Substitutions in a minibinder against a nuclear transport factor 2 family protein

The target was a nuclear transport factor 2 family protein from Bacteroidota.

Target sequence: ANFVNYFDALTDDSIFIGTDATENWTKPAFQAFAKPYFDKGKAWSFTSLERHIYFSTDKKMAWFDELLNTQMKICRGSGVLVFINGKWKIKHYVLSMTIPNDNVDDVIKIKAPIEDALISSLKK

Starting binder sequence: SRIERVRRRFRSSGGLMEGLMRLLESSDDPEEQAEILIEIQRTMAIFFDLRALLKFLEEEGDPEERREARRRHRRIREEERRRRQ

Modelled complex:
Amino acid sequence: ANFVNYFDALTDDSIFIGTDATENWTKPAFQAFAKPYFDKGKAWSFTSLERHIYFSTDKKMAWFDELLNTQMKICRGSGVLVFINGKWKIKHYVLSMTIPNDNVDDVIKIKAPIEDALISSLKK
Amino acid sequence: SRIERVRRRFRSSGGLMEGLMRLLESSDDPEEQAEILIEIQRTMAIFFDLRALLKFLEEEGDPEERREARRRHRRIREEERRRRQ
């Protein structure tokens, strides 16, 4: 029931993006992956530290960003909502890890072996 | 806020999700509806981000669950890549 109700709050063409470069999910793929974990465990949620919500002039679209306190430290959640038939629905959501400016060079060195391989693959 | 009261009332992910969905259903203020929906989506982040899911499973499950989550993630990602070509 909660699983089905949640996915009814998403547009049919919704997209969900995780922190790894390979994580770009259509709604059906997201549903398929999430199903066995949906009812697991205690409440696990990211704590919002800061949020901004913006509405289009005609109030048919909204977009937002927020900073989240997570076990992966600060992540940014951002996305797009659309107003359809009297209800807001989720059209797009991106979760990203943030990188402090002082740590950028170290992060580049750590991730380069994996991402250089991915770059080569995507150039085909 | 009404969202904060729901979060304090419910102790499990399932209960929290149900409470937020009920709050959304009862809201007739579009700006409040958007706020509630963002709260709901944030709660679901572990279901599209493998690293977040693995961190959650370290606290709640055993090593086999984590290995299965990795295999399942890879399988579904590969299927989706083929479908999109």

All structures and binding outcomes here were predicted from modeled complexes, not measured.

The first mutant combined L57Q in binder helix 4 with R72Y in helix 5. The predicted effect on binding was negative. R72 had hydrogen-bonded to the backbone of target A32 and lain against target F33, P36 and Y37, whereas tyrosine kept only F33. Q57 picked up a contact with target Y37. A rigid ring may have been a poor replacement for the long, flexible arginine, but neither substitution was tested alone. The starting sequence remained the working design.

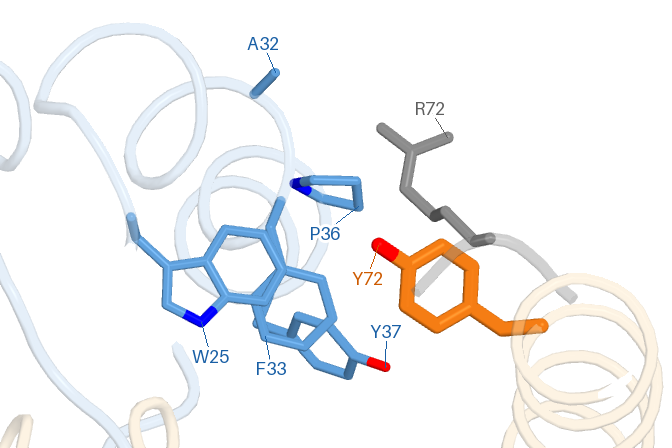
R72Y near target A32, F33, P36 and Y37, with the old side chain in gray, the new one in orange and target residues in blue. The close-ups each come from a single predicted structure, whose polar contacts are dashed; the text goes by what most predictions agree on, which may be fewer bonds.

Next came A69M in helix 5. Judged against the working design, it left predicted binding about the same. Alanine had only grazed target F33 and Y37, and the longer methionine settled against both rings. Elsewhere, however, binder R42 lost its salt bridge to target E66. The extra hydrophobic contact brought no net benefit, and alanine stayed.

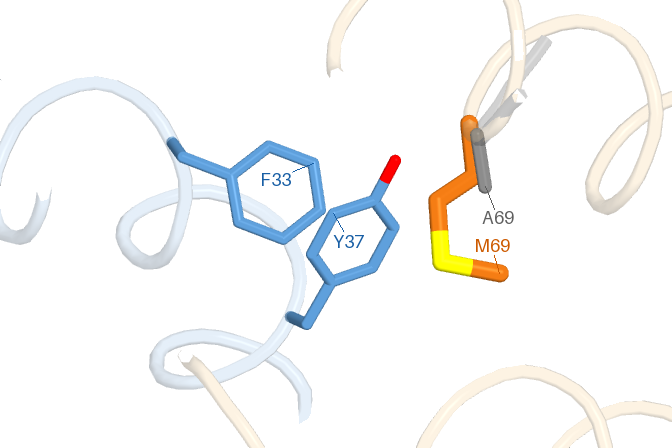
A69M beside target F33 and Y37.

E59K, in helix 4, could be thought of as a neutral substitution for predicted binding. Glutamate had hydrogen-bonded to target Q71, which lysine scarcely reached. Since both losing that bond and reversing the charge were tolerated, the position probably contributed little. The substitution was not kept.

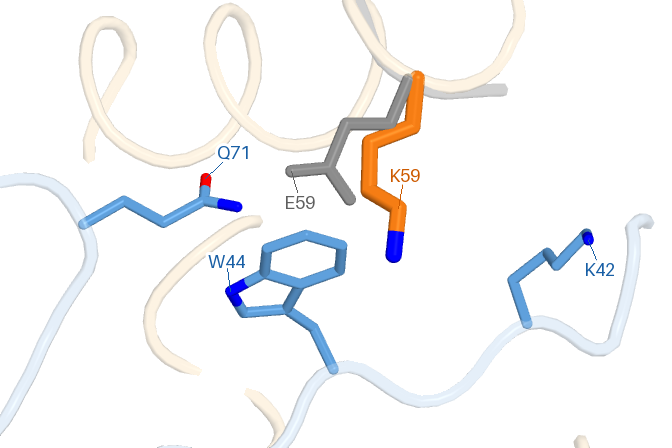
E59K with target K42, W44 and Q71.

The effect of I40T, in helix 3, on predicted binding was positive. Threonine, smaller and more polar than isoleucine, rested against the same target residue, Y6. Further away, binder S12, S13 and M17 gained contacts with target G41, W44 and F38, respectively, while a few other contacts lapsed. The smaller side chain may have let helix 2 and its preceding loop settle closer to the target. This mutant became the working design.

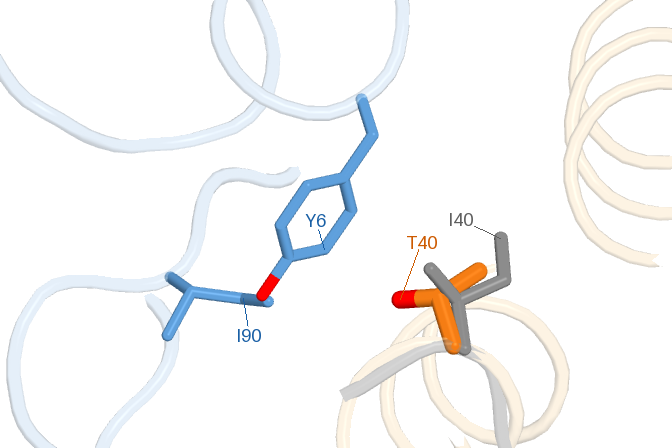
I40T with target Y6 and I90.

The next mutant paired S12Y, in the loop before helix 2, with R84T in helix 5. Against the working design, it showed diminished predicted binding. S12 had touched target G41 and R84 had hydrogen-bonded to target N24, but neither replacement held a steady contact. Tyrosine may have been too bulky for the loop's position, or threonine too short to reach its partner. Both were dropped.

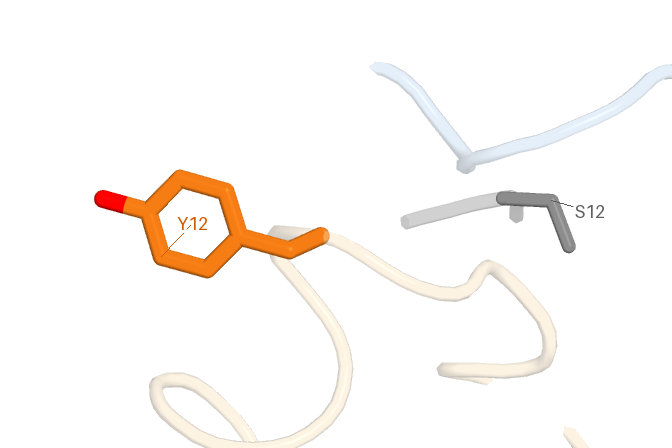
S12Y, with the old binder laid onto the new pose and no target residue close enough to draw.

L53Q, in helix 4, amounted to a large downgrade in predicted binding. Leucine had packed against target F33. Glutamine instead only brushed target T19 and M72, and the binder shifted on the target, losing the contact between its M17 and target F38. An amide is costly to bury without hydrogen-bond partners, which probably made it unsuitable for this aromatic surface. The working design was unchanged.

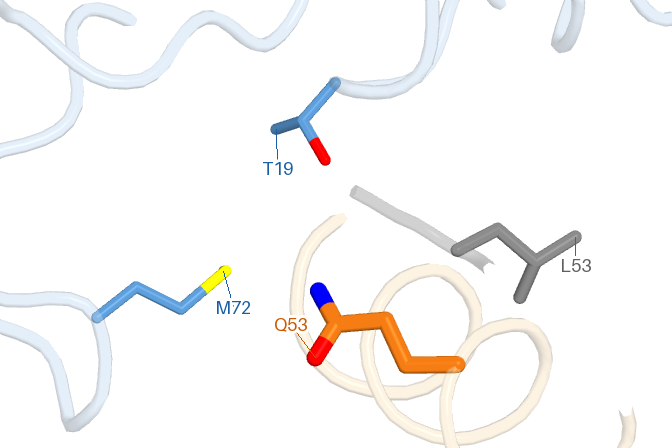
L53Q near target T19 and M72, with the old binder laid onto the new pose.

The predicted effect of M44F, in helix 3, on binding was negative. Methionine had fitted among target Y6, F30 and F38. Phenylalanine kept Y6 and F38 but lost F30, and neighboring binder T43 lost a hydrogen bond to target W44. A flexible chain can probably follow the gaps between these rings better than another ring can. Methionine was retained.

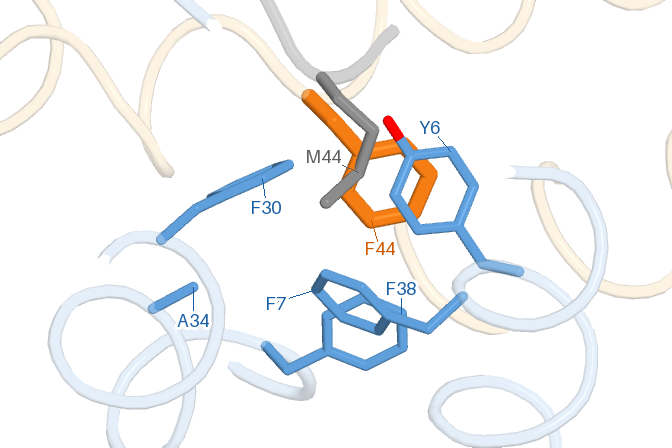
M44F among target Y6, F7, F30 and F38.

Judged against the working design, R42V in helix 3 conferred weaker predicted binding. Arginine had hydrogen-bonded to target S45 and the backbone of target F46, despite lying near the like charge of target R51. Valine offered only nonpolar contact with target F46 and L68. The hydrogen bonds seem to have been worth more than any relief from repulsion, and arginine stayed.

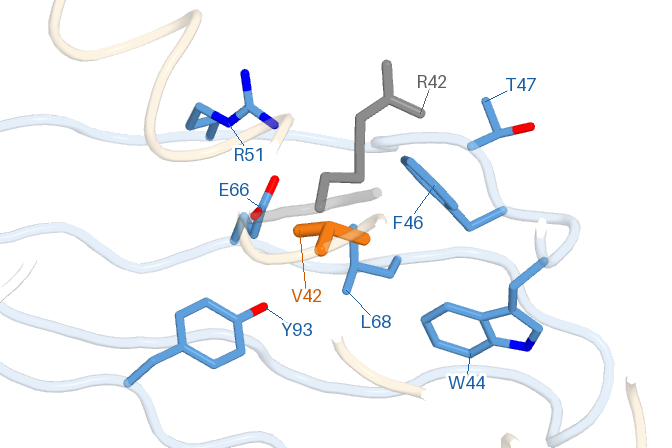
R42V with target F46, R51, E66 and L68.

L37R, also in helix 3, was a severe downgrade to predicted binding. Leucine had nestled against target W88, K89 and I90. The mutant could not be placed reliably on the target, so its contacts were unknown. A plausible reading is that a positive charge suited neither the hydrophobic patch nor the lysine beside it. The substitution was discarded.

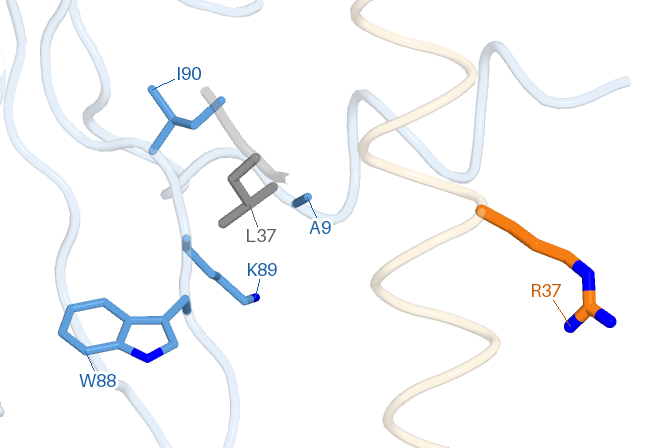
L37R laid onto the earlier design's pose, with target A9, W88, K89 and I90.

M44F and A69M were then tried together. Their effect on predicted binding was strongly negative. F44 again lacked methionine's contact with target F30, while M69 lay against target F33 and Y37 without the backbone hydrogen bond that A69 had made to Y37. The pair fared worse than M44F alone, although A69M had been neutral in the starting design. Two enlarged side chains may have been harder to accommodate than one, and neither was kept.

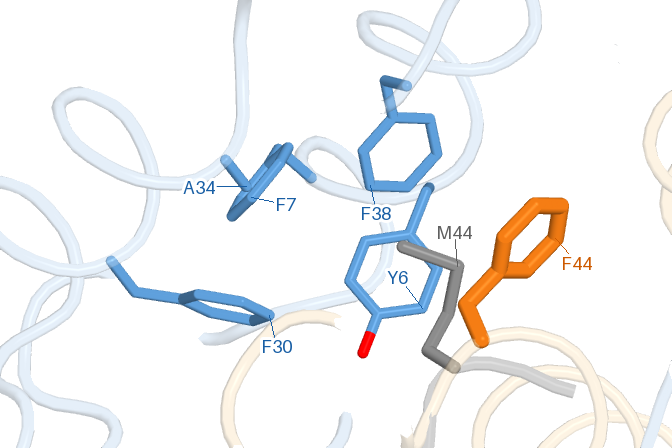
M44F in the double mutant, with target Y6, F7, F30 and F38.

Compared with the working design, F48P at the end of helix 3 greatly diminished predicted binding. Phenylalanine had sat among target F16, G18, W25, F30, Y93 and L95, with its backbone hydrogen-bonded to target T19. No trustworthy pose emerged for the mutant. Proline removes the aromatic ring and also disrupts helical hydrogen bonding, so lost packing and a distorted backbone could both have contributed. F48 stayed.

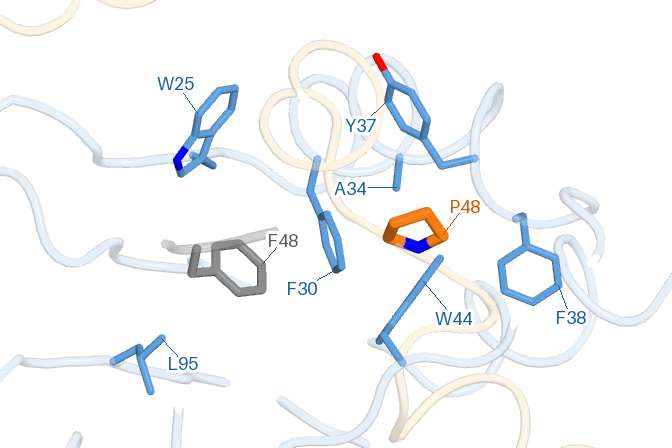
F48P laid onto the earlier design's pose, with target W25, F30, Y37 and L95.

P63E, early in helix 5, could be thought of as an upgrade to predicted binding. Neither residue made a lasting contact with the target. Elsewhere, binder R7 and Q33 gained hydrogen bonds to target S45 and W88, respectively, while binder S12 and S13 lost contacts. These changes did not clearly explain the gain, though replacing proline may have let the helices adjust. P63E joined I40T in the working design.

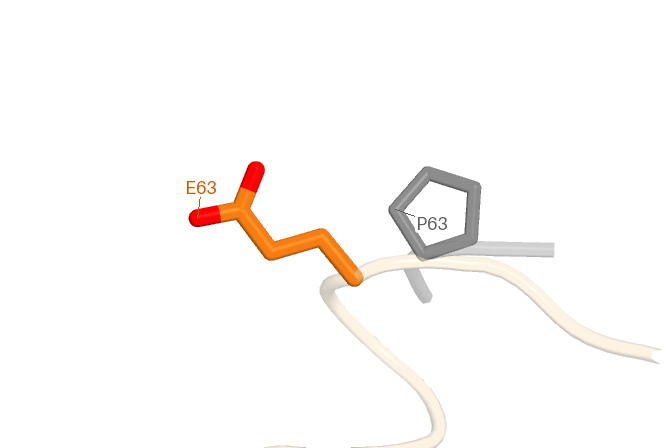
P63E, with no target residue close enough to draw.

The effect of G14A, near the start of helix 2, on predicted binding was negative. The glycine backbone had hydrogen-bonded to target N2 and to the backbone of target F38. Alanine lost these bonds and only skimmed target N2 and G41. Where main chains approach so closely, even a methyl group may be an obstacle. Glycine was retained.

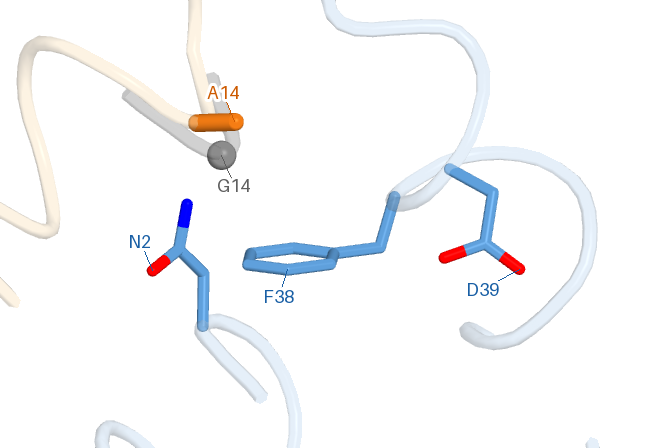
G14A with target N2, F38 and D39.

Judged against the working design, R42A in helix 3 reduced predicted binding. Like valine before it, alanine touched target F46 and L68 but gave up the hydrogen bonding to the F46 backbone. The similar results with two small nonpolar residues suggested that arginine's reach and polar end mattered here. R42 stayed again.

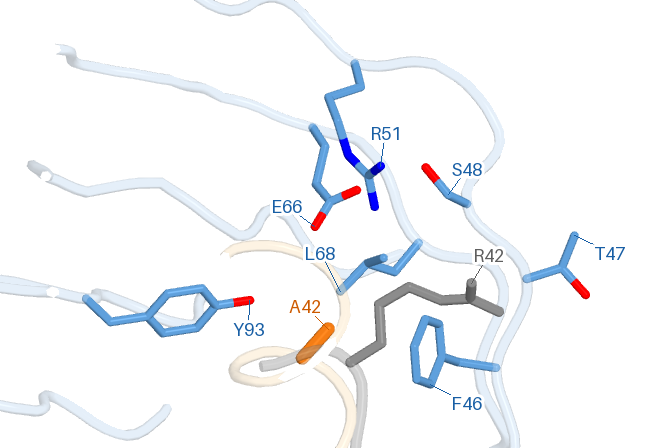
R42A with target F46, S48, R51 and L68.

M21N in helix 2, together with L50Y in helix 4, was a large downgrade to predicted binding. Methionine had contacted target N5 and Y6, whereas asparagine reached only N5. Binder position 50 kept its backbone hydrogen bond to target E23. Lost hydrophobic cover for target Y6 was one possible cause, but the new tyrosine could also have disturbed helix 4, where L57 lost contact with target Y37 and K40. Neither substitution was carried forward.

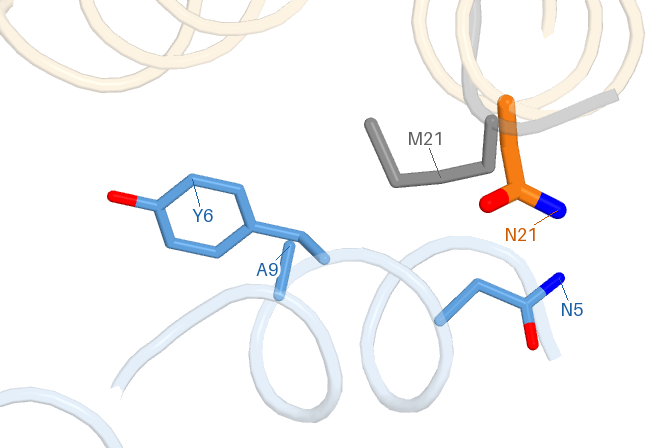
M21N with target N5, Y6 and A9.

The predicted effect of A34L, in helix 3, on binding was negative. Alanine had touched target I53, and leucine extended to target F55, L81 and W88 as well. However, adjacent binder Q33 lost both its packing and its hydrogen bond with W88. The larger side chain may have gained its contacts by propping the helix away from the surface. Alanine was kept.

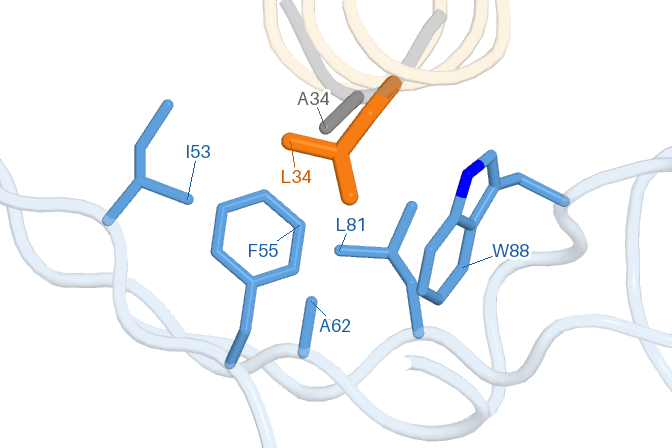
A34L among target I53, F55, L81 and W88.

Relative to the working design, K55A in helix 4 conferred diminished predicted binding. Both residues touched target Q71, so the local contacts offered little explanation. Elsewhere, binder I46, F48 and I76 lost contact with target F46, G18 and A29, respectively, hinting at a subtle change in seating. Lysine remained.

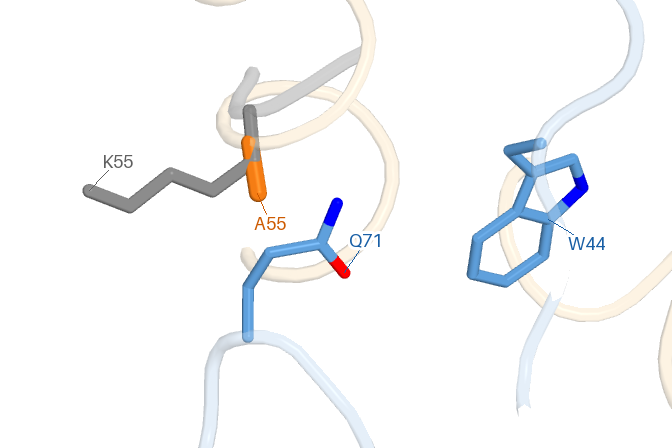
K55A with target W44 and Q71.

L53V in helix 4, combined with H73Y in helix 5, amounted to an upgrade in predicted binding. Valine kept leucine's contact with target Y37 but not F33 and, unlike the earlier glutamine, left the position nonpolar. Tyrosine reproduced histidine's hydrogen bond to target E23 and its packing against target E23, W25 and F33. The larger ring may have complemented the smaller valine, but neither could be credited alone. Both entered the working design.

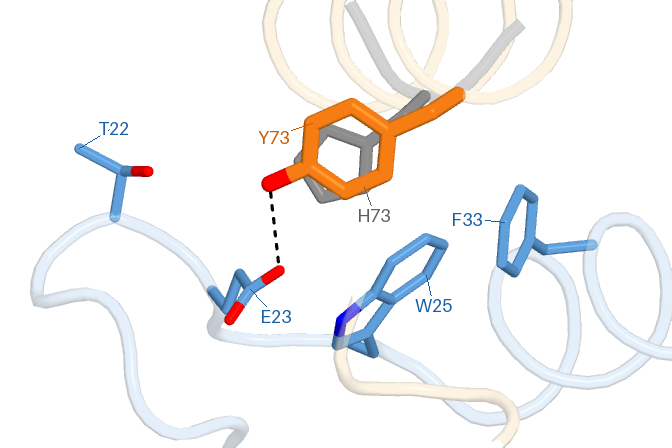
H73Y with target T22, E23, W25 and F33.

The effect of I38H, in helix 3, on predicted binding was strongly negative. Isoleucine had lain against target R51, I53 and F64. Histidine added a hydrogen bond to R51 but lost I53, and binder M21, T40 and Q41 all lost interactions with target Y6. A polar ring probably fitted this largely hydrophobic site poorly enough to unsettle other parts of the interface. Isoleucine stayed.

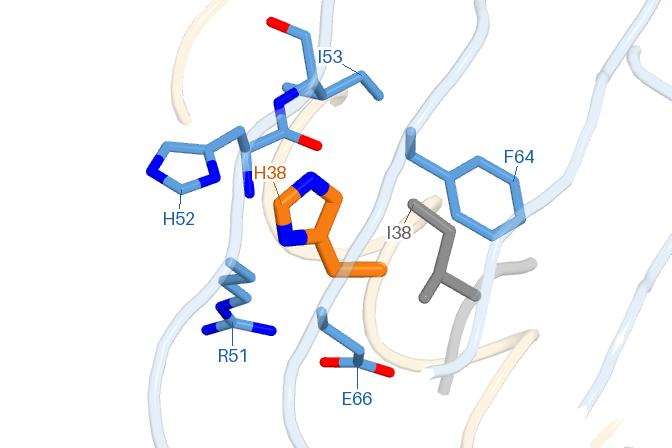
I38H with target R51, I53, F64 and E66.

The best design overall carried I40T, L53V, P63E and H73Y. Its predicted binding was far better than that of the start, and its interface was modeled with confidence.

Final binder sequence: SRIERVRRRFRSSGGLMEGLMRLLESSDDPEEQAEILIETQRTMAIFFDLRAVLKFLEEEGDEEERREARRRYRRIREEERRRRQ

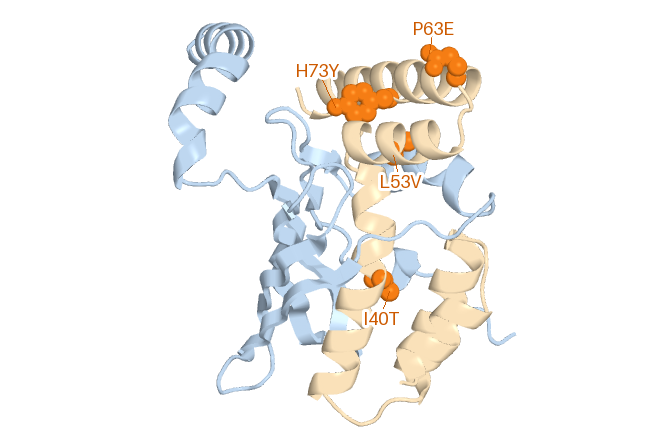
The whole final complex, with the target in pale blue, the binder in pale orange and the side chains of I40T, L53V, P63E and H73Y as orange spheres.

Against this target, the predictions favored a binder anchored by well-fitted hydrophobic side chains on helix 3: leucine at 37 against target W88 and I90, isoleucine at 38 against target I53 and F64, flexible methionine at 44 among target Y6, F30 and F38, and phenylalanine at 48 beside target F16, W25 and Y93. On the same helix, they preferred a small residue at 34, threonine over isoleucine at 40, and arginine at 42 to hydrogen-bond with the backbone of target F46.

Around that core, the predictions favored glycine at binder position 14 for a close backbone approach, lysine over alanine at 55, and glutamate over proline at 63. The target's W25, F33 and Y37 surface was best served by a nonpolar residue at binder position 53 and a hydrogen-bonding ring at 73, with valine and tyrosine the best pair tried. M21 and R72 of the binder also looked worth keeping, though that evidence came only from double mutants. The predictions argued against charged or polar residues at binder positions 37, 38 and 53, proline at 48, small nonpolar residues at 42, and added bulk at 14, 34 and 44, even where a larger side chain touched more of the target.